Sequence changes in a minibinder against a DUF306 domain-containing protein

The target was a DUF306 domain-containing protein from Bacteroidota.

Target sequence: MKQRNNYLLLVLTIILFASCTNKETRTIAGNWEVLTVNDLSSFEYPADFFINLETMKIVGFSGCNRFFGSIKTLDNSLVFDKMGGTRKACPDMTSENLFLMAMQEVKSFSFNNENLQLLNENNEVLITLKSIAEEEEEE

Starting binder sequence: SLREQLETAQRINAAIISTLKTELAKTMKKLEEQGASRRLKKRAQMLTAGISKLKTAIKIEQIMLDMLN

Folding the sequences together gives this model.
Amino acid sequence: MKQRNNYLLLVLTIILFASCTNKETRTIAGNWEVLTVNDLSSFEYPADFFINLETMKIVGFSGCNRFFGSIKTLDNSLVFDKMGGTRKACPDMTSENLFLMAMQEVKSFSFNNENLQLLNENNEVLITLKSIAEEEEEE
Amino acid sequence: SLREQLETAQRINAAIISTLKTELAKTMKKLEEQGASRRLKKRAQMLTAGISKLKTAIKIEQIMLDMLN
């Protein structure tokens, strides 16, 4: 009883201290909306995705279908693999196909102000992304 | 003792991390199967933040243990 109360006080104190120590740093984790794919910048249904770096997973929407996959990243390197998804047919599949093709070519990332840029092996921008605000509507 | 309290806190924190990692893996699987939803993404983010805070707490506890040696 007393031993457990002392542990709870230590855990609580340390958790509160840990909560105060970190400033937000830029990361590829979180919610992203696609702004451009190569030269394309106008989408009826923009792609978006969610990256979780604890599990190294990506899940999202590619314009028509849901997609998911795994992430390999070290420093600024970034590769998506084991990509899967739904196979729904939509009237216009062009934007989705271009997005998914570009994702397969991604080898690294960089930040340009508030935007995330996904780059090919030649450091050319394939995809630009904007962070999605937390005020998303509940489904 | 303070040493025993710190060591016990580390073990408790590690056990909680293990539980949170299991829940996070389940949440990510649901996101893959059901599609991204705001609720599931928020849950994944909260579980990830909790794991990170507990990892930092374990590091702090280790620093304190090292000071006792």

All structures and binding outcomes described here were computed, and none was measured.

The first variant was L6I+K41A. Binder L6 had grazed target L10, while binder K41 had hydrogen-bonded to target N31 and rested against N31 and F50. The variant was predicted to be a far worse binder than the starting design. I6 had no stable partner, and A41 kept only F50. Elsewhere, binder L24 gained target N52, but binder I12 left target Y7 and binder E32 lost its backbone hydrogen bond to target R66. Losing the N31 bond may have contributed, although neither change was tested alone.

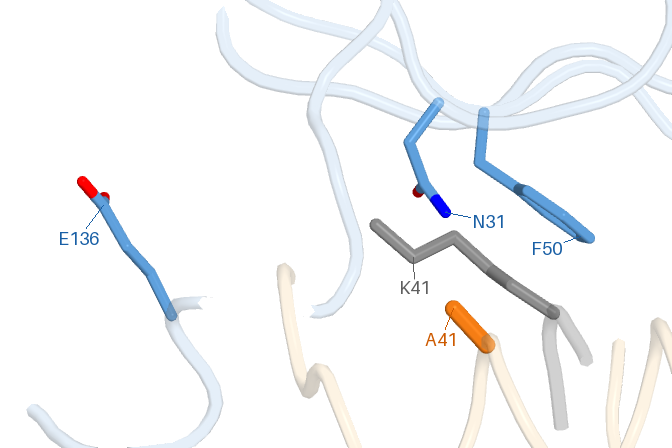
K41A is shown near target N31, F50 and E136, with the old side chain gray, the new one orange and target residues blue. These views use one predicted model apiece and draw its polar contacts as dashes; the text counts only contacts that most of the models share.

In E4D+K21I+I51V, binder E4 had lacked a stable contact, while K21 had brushed target E54 and I51 had lain against it. Modeling suggested much looser binding than for the starting design. No reliable complex emerged, leaving the cause unresolved.

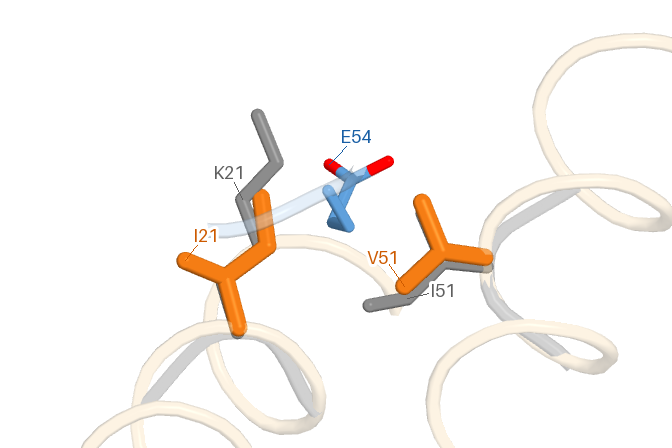
I51V and K21I are overlaid on the earlier pose beside target E54.

K55R+E61H altered binder K55, which had formed a salt bridge with target E54, and binder E61, which had contacted target I14. With these changes the complex was expected to form more readily, and the variant became the current lead. R55 kept the bridge, and H61 had no stable partner. The binder shifted, its T8 and I12 leaving target Y7 and its R38 leaving target E138. Arginine's broad guanidinium group may have suited the E54 carboxylate, but removing the charge at position 61 could also have helped.

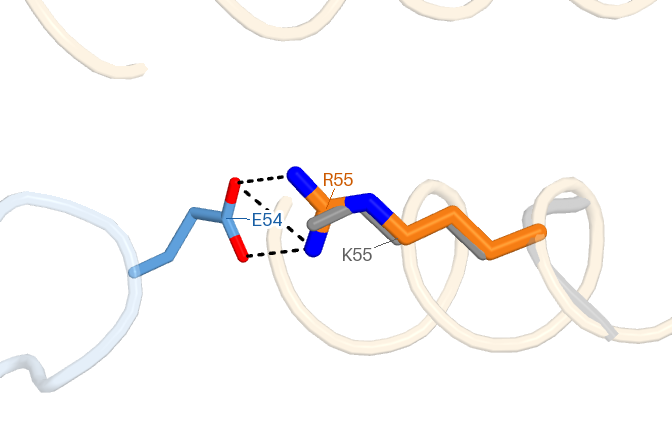
K55R is shown beside target E54, with the old binder overlaid on the new pose.

A44R+R55K enlarged binder A44, which had sat against target F50, and restored lysine at the bridge to target E54. The computed verdict was a large loss relative to the current lead. The binder could not be placed reliably. Since lysine had bridged to E54 before, crowding of F50 by R44 seemed the likelier cause.

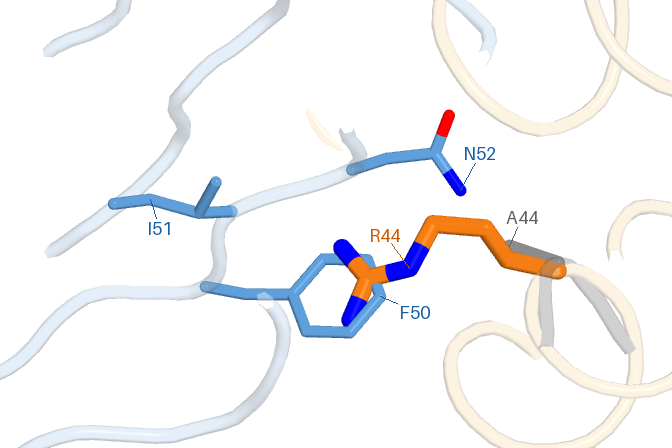
A44R is overlaid on the earlier pose near target F50, I51 and N52.

E33V+A44R paired the same change beside target F50 with replacement of binder E33, which had made a backbone hydrogen bond to target R66. The result was modeled as a much looser binder than the current lead, again without a dependable structure. The recurrence suggested too little room for arginine at position 44, though A44R was never tested alone.

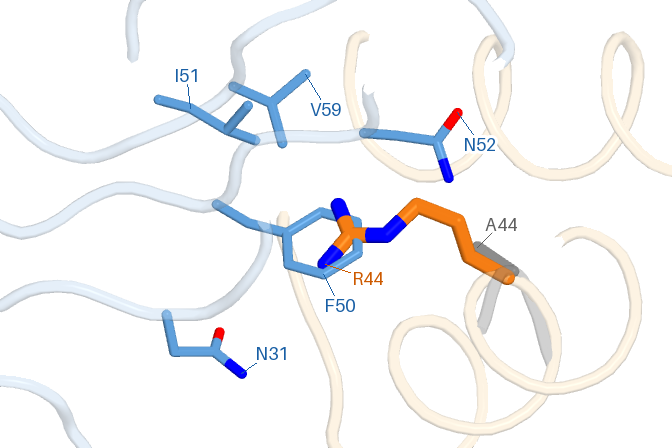
A44R is overlaid on the earlier pose among target N31, F50, I51, N52 and V59.

In E32S+E33D+K41Q, binder E32 had contacted target V59 and F68, E33 had bonded to target R66, and K41 had engaged target N31 and F50. This was predicted to be a far worse binder than the current lead. S32 and D33 both made backbone bonds to R66, Q41 kept the N31 bond and F50 contact, and binder L24 gained target N52. The short serine no longer covered V59 and F68, which may have cost more than the added bond returned.

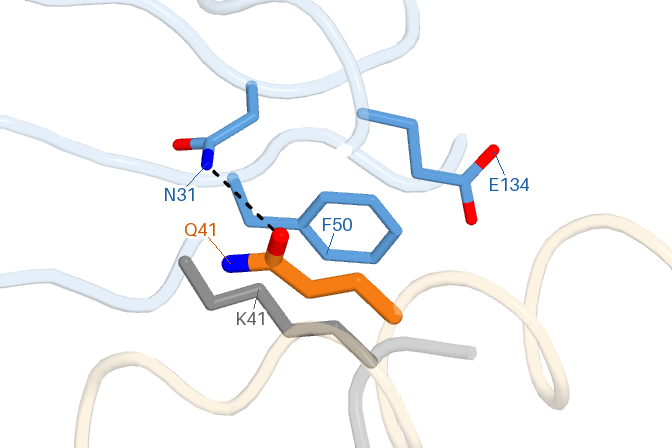
K41Q is shown with target N31, F50 and E134.

K21E+Q45D placed acids at binder K21, which had grazed target E54, and binder Q45, which had rested on target F50. The model suggested that binding loosened greatly against the current lead, and it gave no trustworthy arrangement. Repulsion from target E54 and E134 was a plausible reason, as was aspartate's poor match to an aromatic ring.

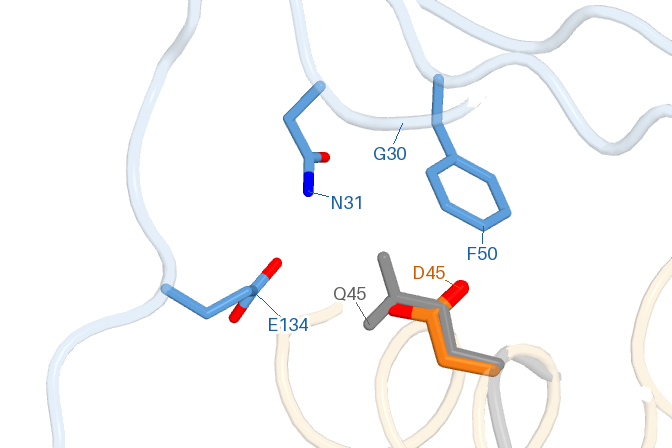
Q45D is overlaid on the earlier pose near target G30, N31, F50 and E134.

E33R+K41S changed the binder residue bonded to target R66 and the one engaging target N31 and F50. The complex was expected to form less readily than with the current lead. R33 retained the backbone bond, and S41 kept the N31 bond and F50 contact but no longer lay against N31. Binder M28 gained target K57, and binder R38 gained target I132. These contacts did not clearly explain the loss, although a positive charge near R66 may have been unfavorable.

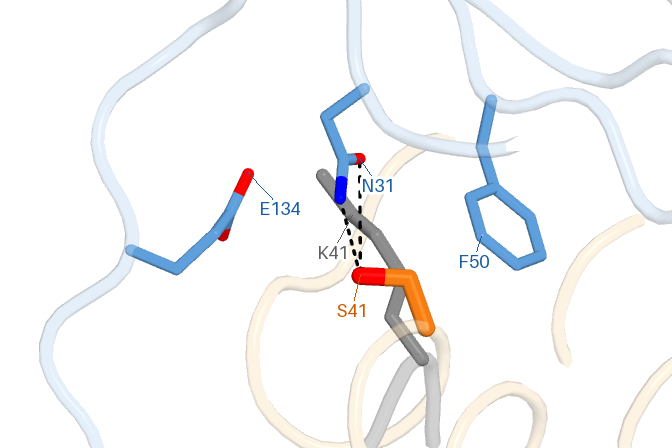
K41S is shown with target N31, F50 and E134.

E33N+R55E altered binder E33, with its backbone bond to target R66, and binder R55, bridged to target E54. The predicted verdict was a loss against the current lead. N33 preserved the bond, whereas E55 brought a negative charge close to E54. Exchanging attraction for repulsion was the likely cause.

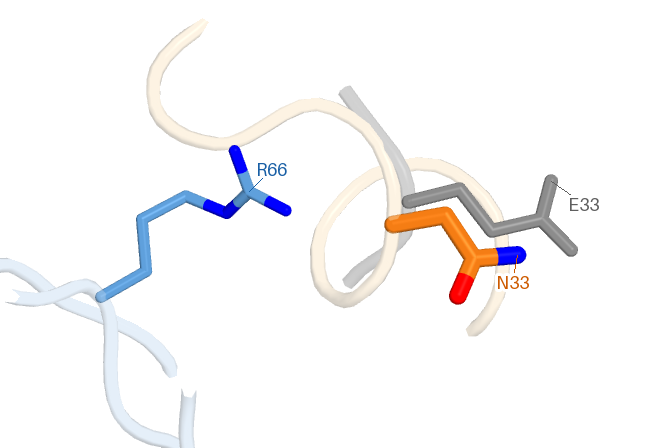
E33N is shown beside target R66, with the old binder overlaid on the new pose.

In L24N+K41L+A44H, binder L24 had contacted target E54 and T55, K41 had engaged target N31 and F50, and A44 had also met F50. The resulting binder was computed to be far looser than the current lead, and its placement was uncertain. Any of the changes could have contributed, since asparagine offered less nonpolar surface, the leucine side chain could not hydrogen-bond, and histidine added bulk beside F50.

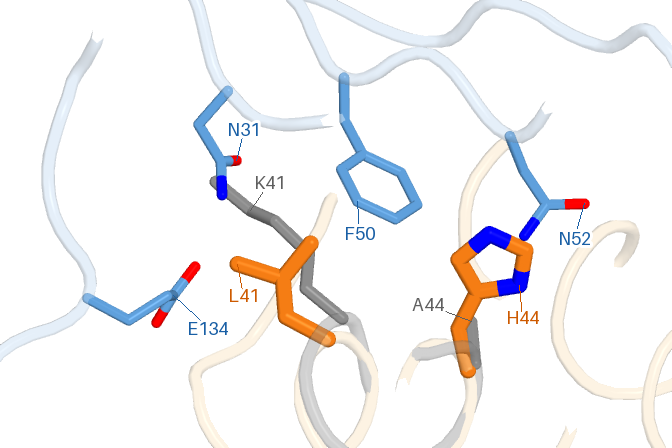
K41L and A44H are overlaid on the earlier pose near target N31, F50, N52 and E134.

M28F+A44F+R55K replaced binder M28, which had spanned target F50, N52 and T55, along with A44 beside F50 and R55 opposite target E54. The variant was predicted to be a much worse binder than the current lead. No dependable complex was obtained, but two added rings may have overfilled the space around F50.

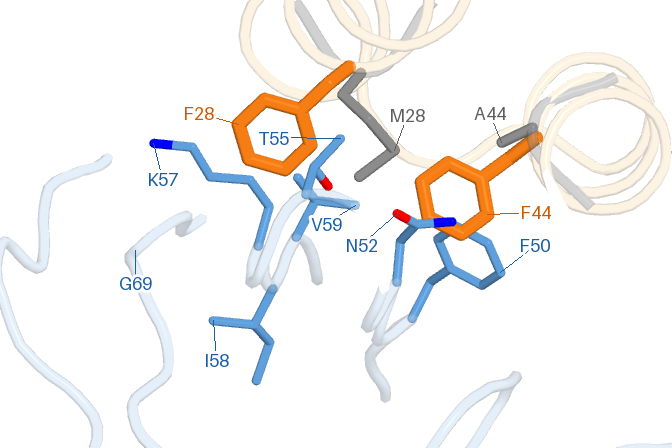
M28F and A44F are overlaid on the earlier pose near target F50, N52, T55, K57 and V59.

M28Y+R38N again replaced the methionine over target F50, N52 and T55, together with binder R38, which had skimmed target E134, E135 and E137. Modeling suggested greatly loosened binding relative to the current lead and yielded no reliable structure. Both aromatic replacements at position 28 were consistent with a need for a slim, flexible side chain, though neither was isolated.

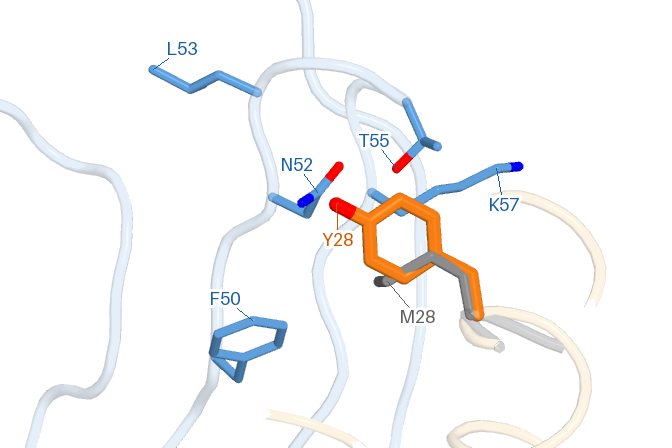
M28Y is overlaid on the earlier pose among target F50, N52, L53, T55 and K57.

In L31Y+K41G+R55F, binder L31 had lain against target F50 and V59, K41 had engaged target N31 and F50, and R55 had bridged to target E54. The complex was expected to form far less readily than with the current lead. Its geometry could not be established, but removing two polar partners while adding bulk near F50 offered a plausible explanation.

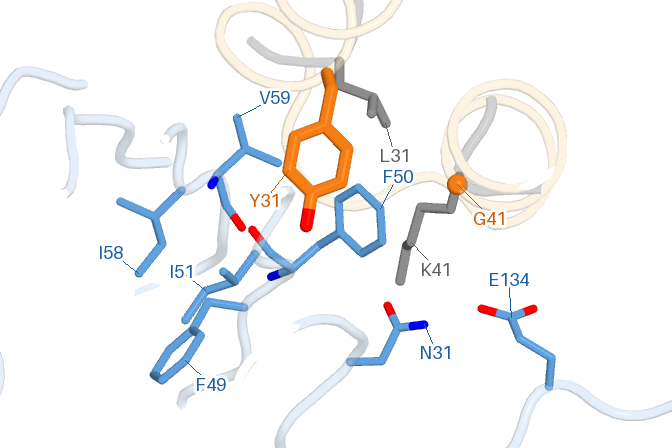
L31Y and K41G are overlaid on the earlier pose near target N31, F50, V59 and E134.

L31M+Q34K+Q45K changed binder L31, which had contacted target F50 and V59, Q34, which had brushed target R66, and Q45, which had rested on F50. The computed verdict was a gain, and this variant became the current lead. In a shifted pose, M31 and K34 kept their predecessors' contacts, while K45 lay against both F50 and target E134 and formed a salt bridge with the latter. Lysine plausibly offered a hydrocarbon stem to the ring and a charged tip to the acid, although the gain could not be assigned to one change.

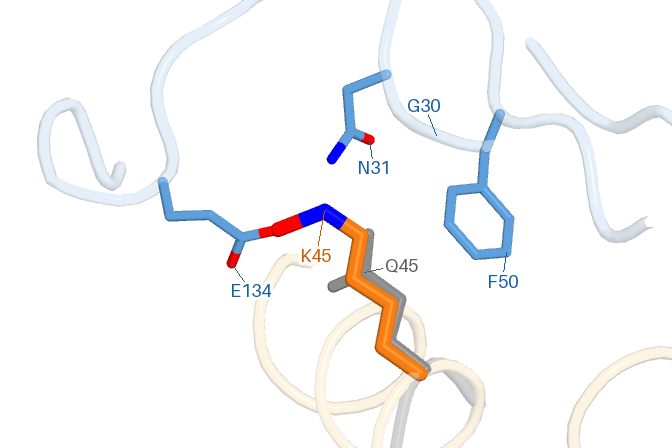
Q45K is shown near target G30, N31, F50 and E134, with the old binder overlaid on the new pose.

In L2V+R38Q+K45F, binder L2 and R38 had grazed target L8 and E138, respectively, and K45 had engaged target F50 and E134. The result was modeled as a looser binder than the current lead. The pose moved, V2 had no stable contact, and Q38 and F45 only brushed E134. Loss of the salt bridge and F50 contact at position 45 probably mattered most.

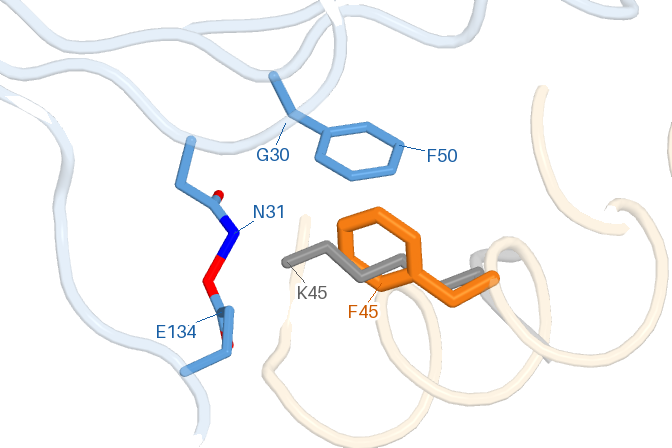
K45F is shown with target G30, N31, F50 and E134.

Q5H+E33F+K41S replaced binder Q5, which had contacted target N5, E33, bonded to target R66, and K41, against target N31 and F50. The variant was predicted to bind about as well as the current lead, which was retained. The pose shifted and H5 had no stable partner, but F33 kept the backbone bond and S41 kept the N31 bond and F50 contact. Binder M28 gained target K57, and binder K45 added a hydrogen bond to N31. Serine thus appeared tolerable at position 41 here, perhaps with help from K45.

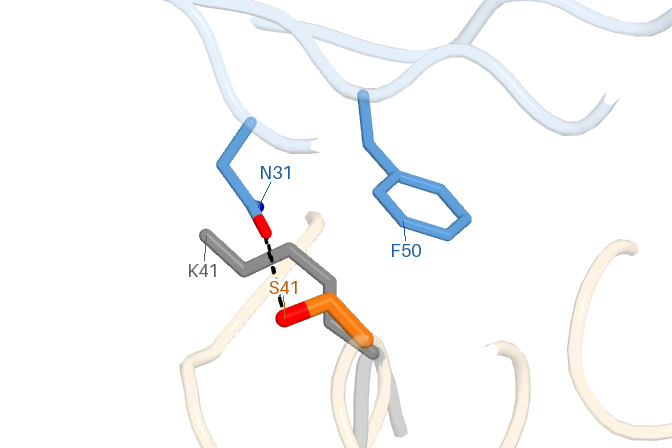
K41S is shown with target N31 and F50.

The best design overall carried L31M+Q34K+Q45K+K55R+E61H. It was predicted to bind far better than the starting design, and its interface was modeled with confidence.

Final binder sequence: SLREQLETAQRINAAIISTLKTELAKTMKKMEEKGASRRLKKRAKMLTAGISKLRTAIKIHQIMLDMLN

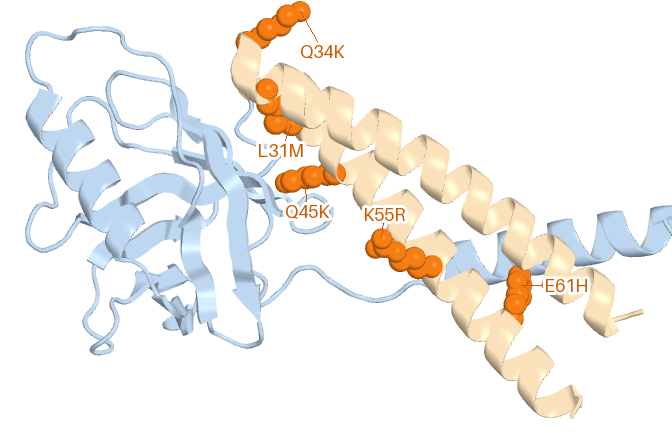
The final complex is shown with the target pale blue, the binder pale orange and side chains that differ from the start as orange spheres.

Overall, the predictions favored surrounding target F50 with flexible nonpolar side chains at binder positions 28 and 31 and a small alanine at 44. They also favored positive partners for the target's acids, with binder K45 facing E134 and binder R55 facing E54, and a residue at 41 able to hydrogen-bond to target N31, although that bond alone did not ensure success. Binder L24 and I51 lay against target E54, binder T48 bonded to target N52, and binder E32 covered target F68. Position 33 kept its backbone bond to target R66 with varied side chains. The changes to avoid, judged only from combinations, were bulk at 44, aromatic rings at 28, 31 or 45, acids near target E54 or E134, and loss of hydrogen bonding at 41.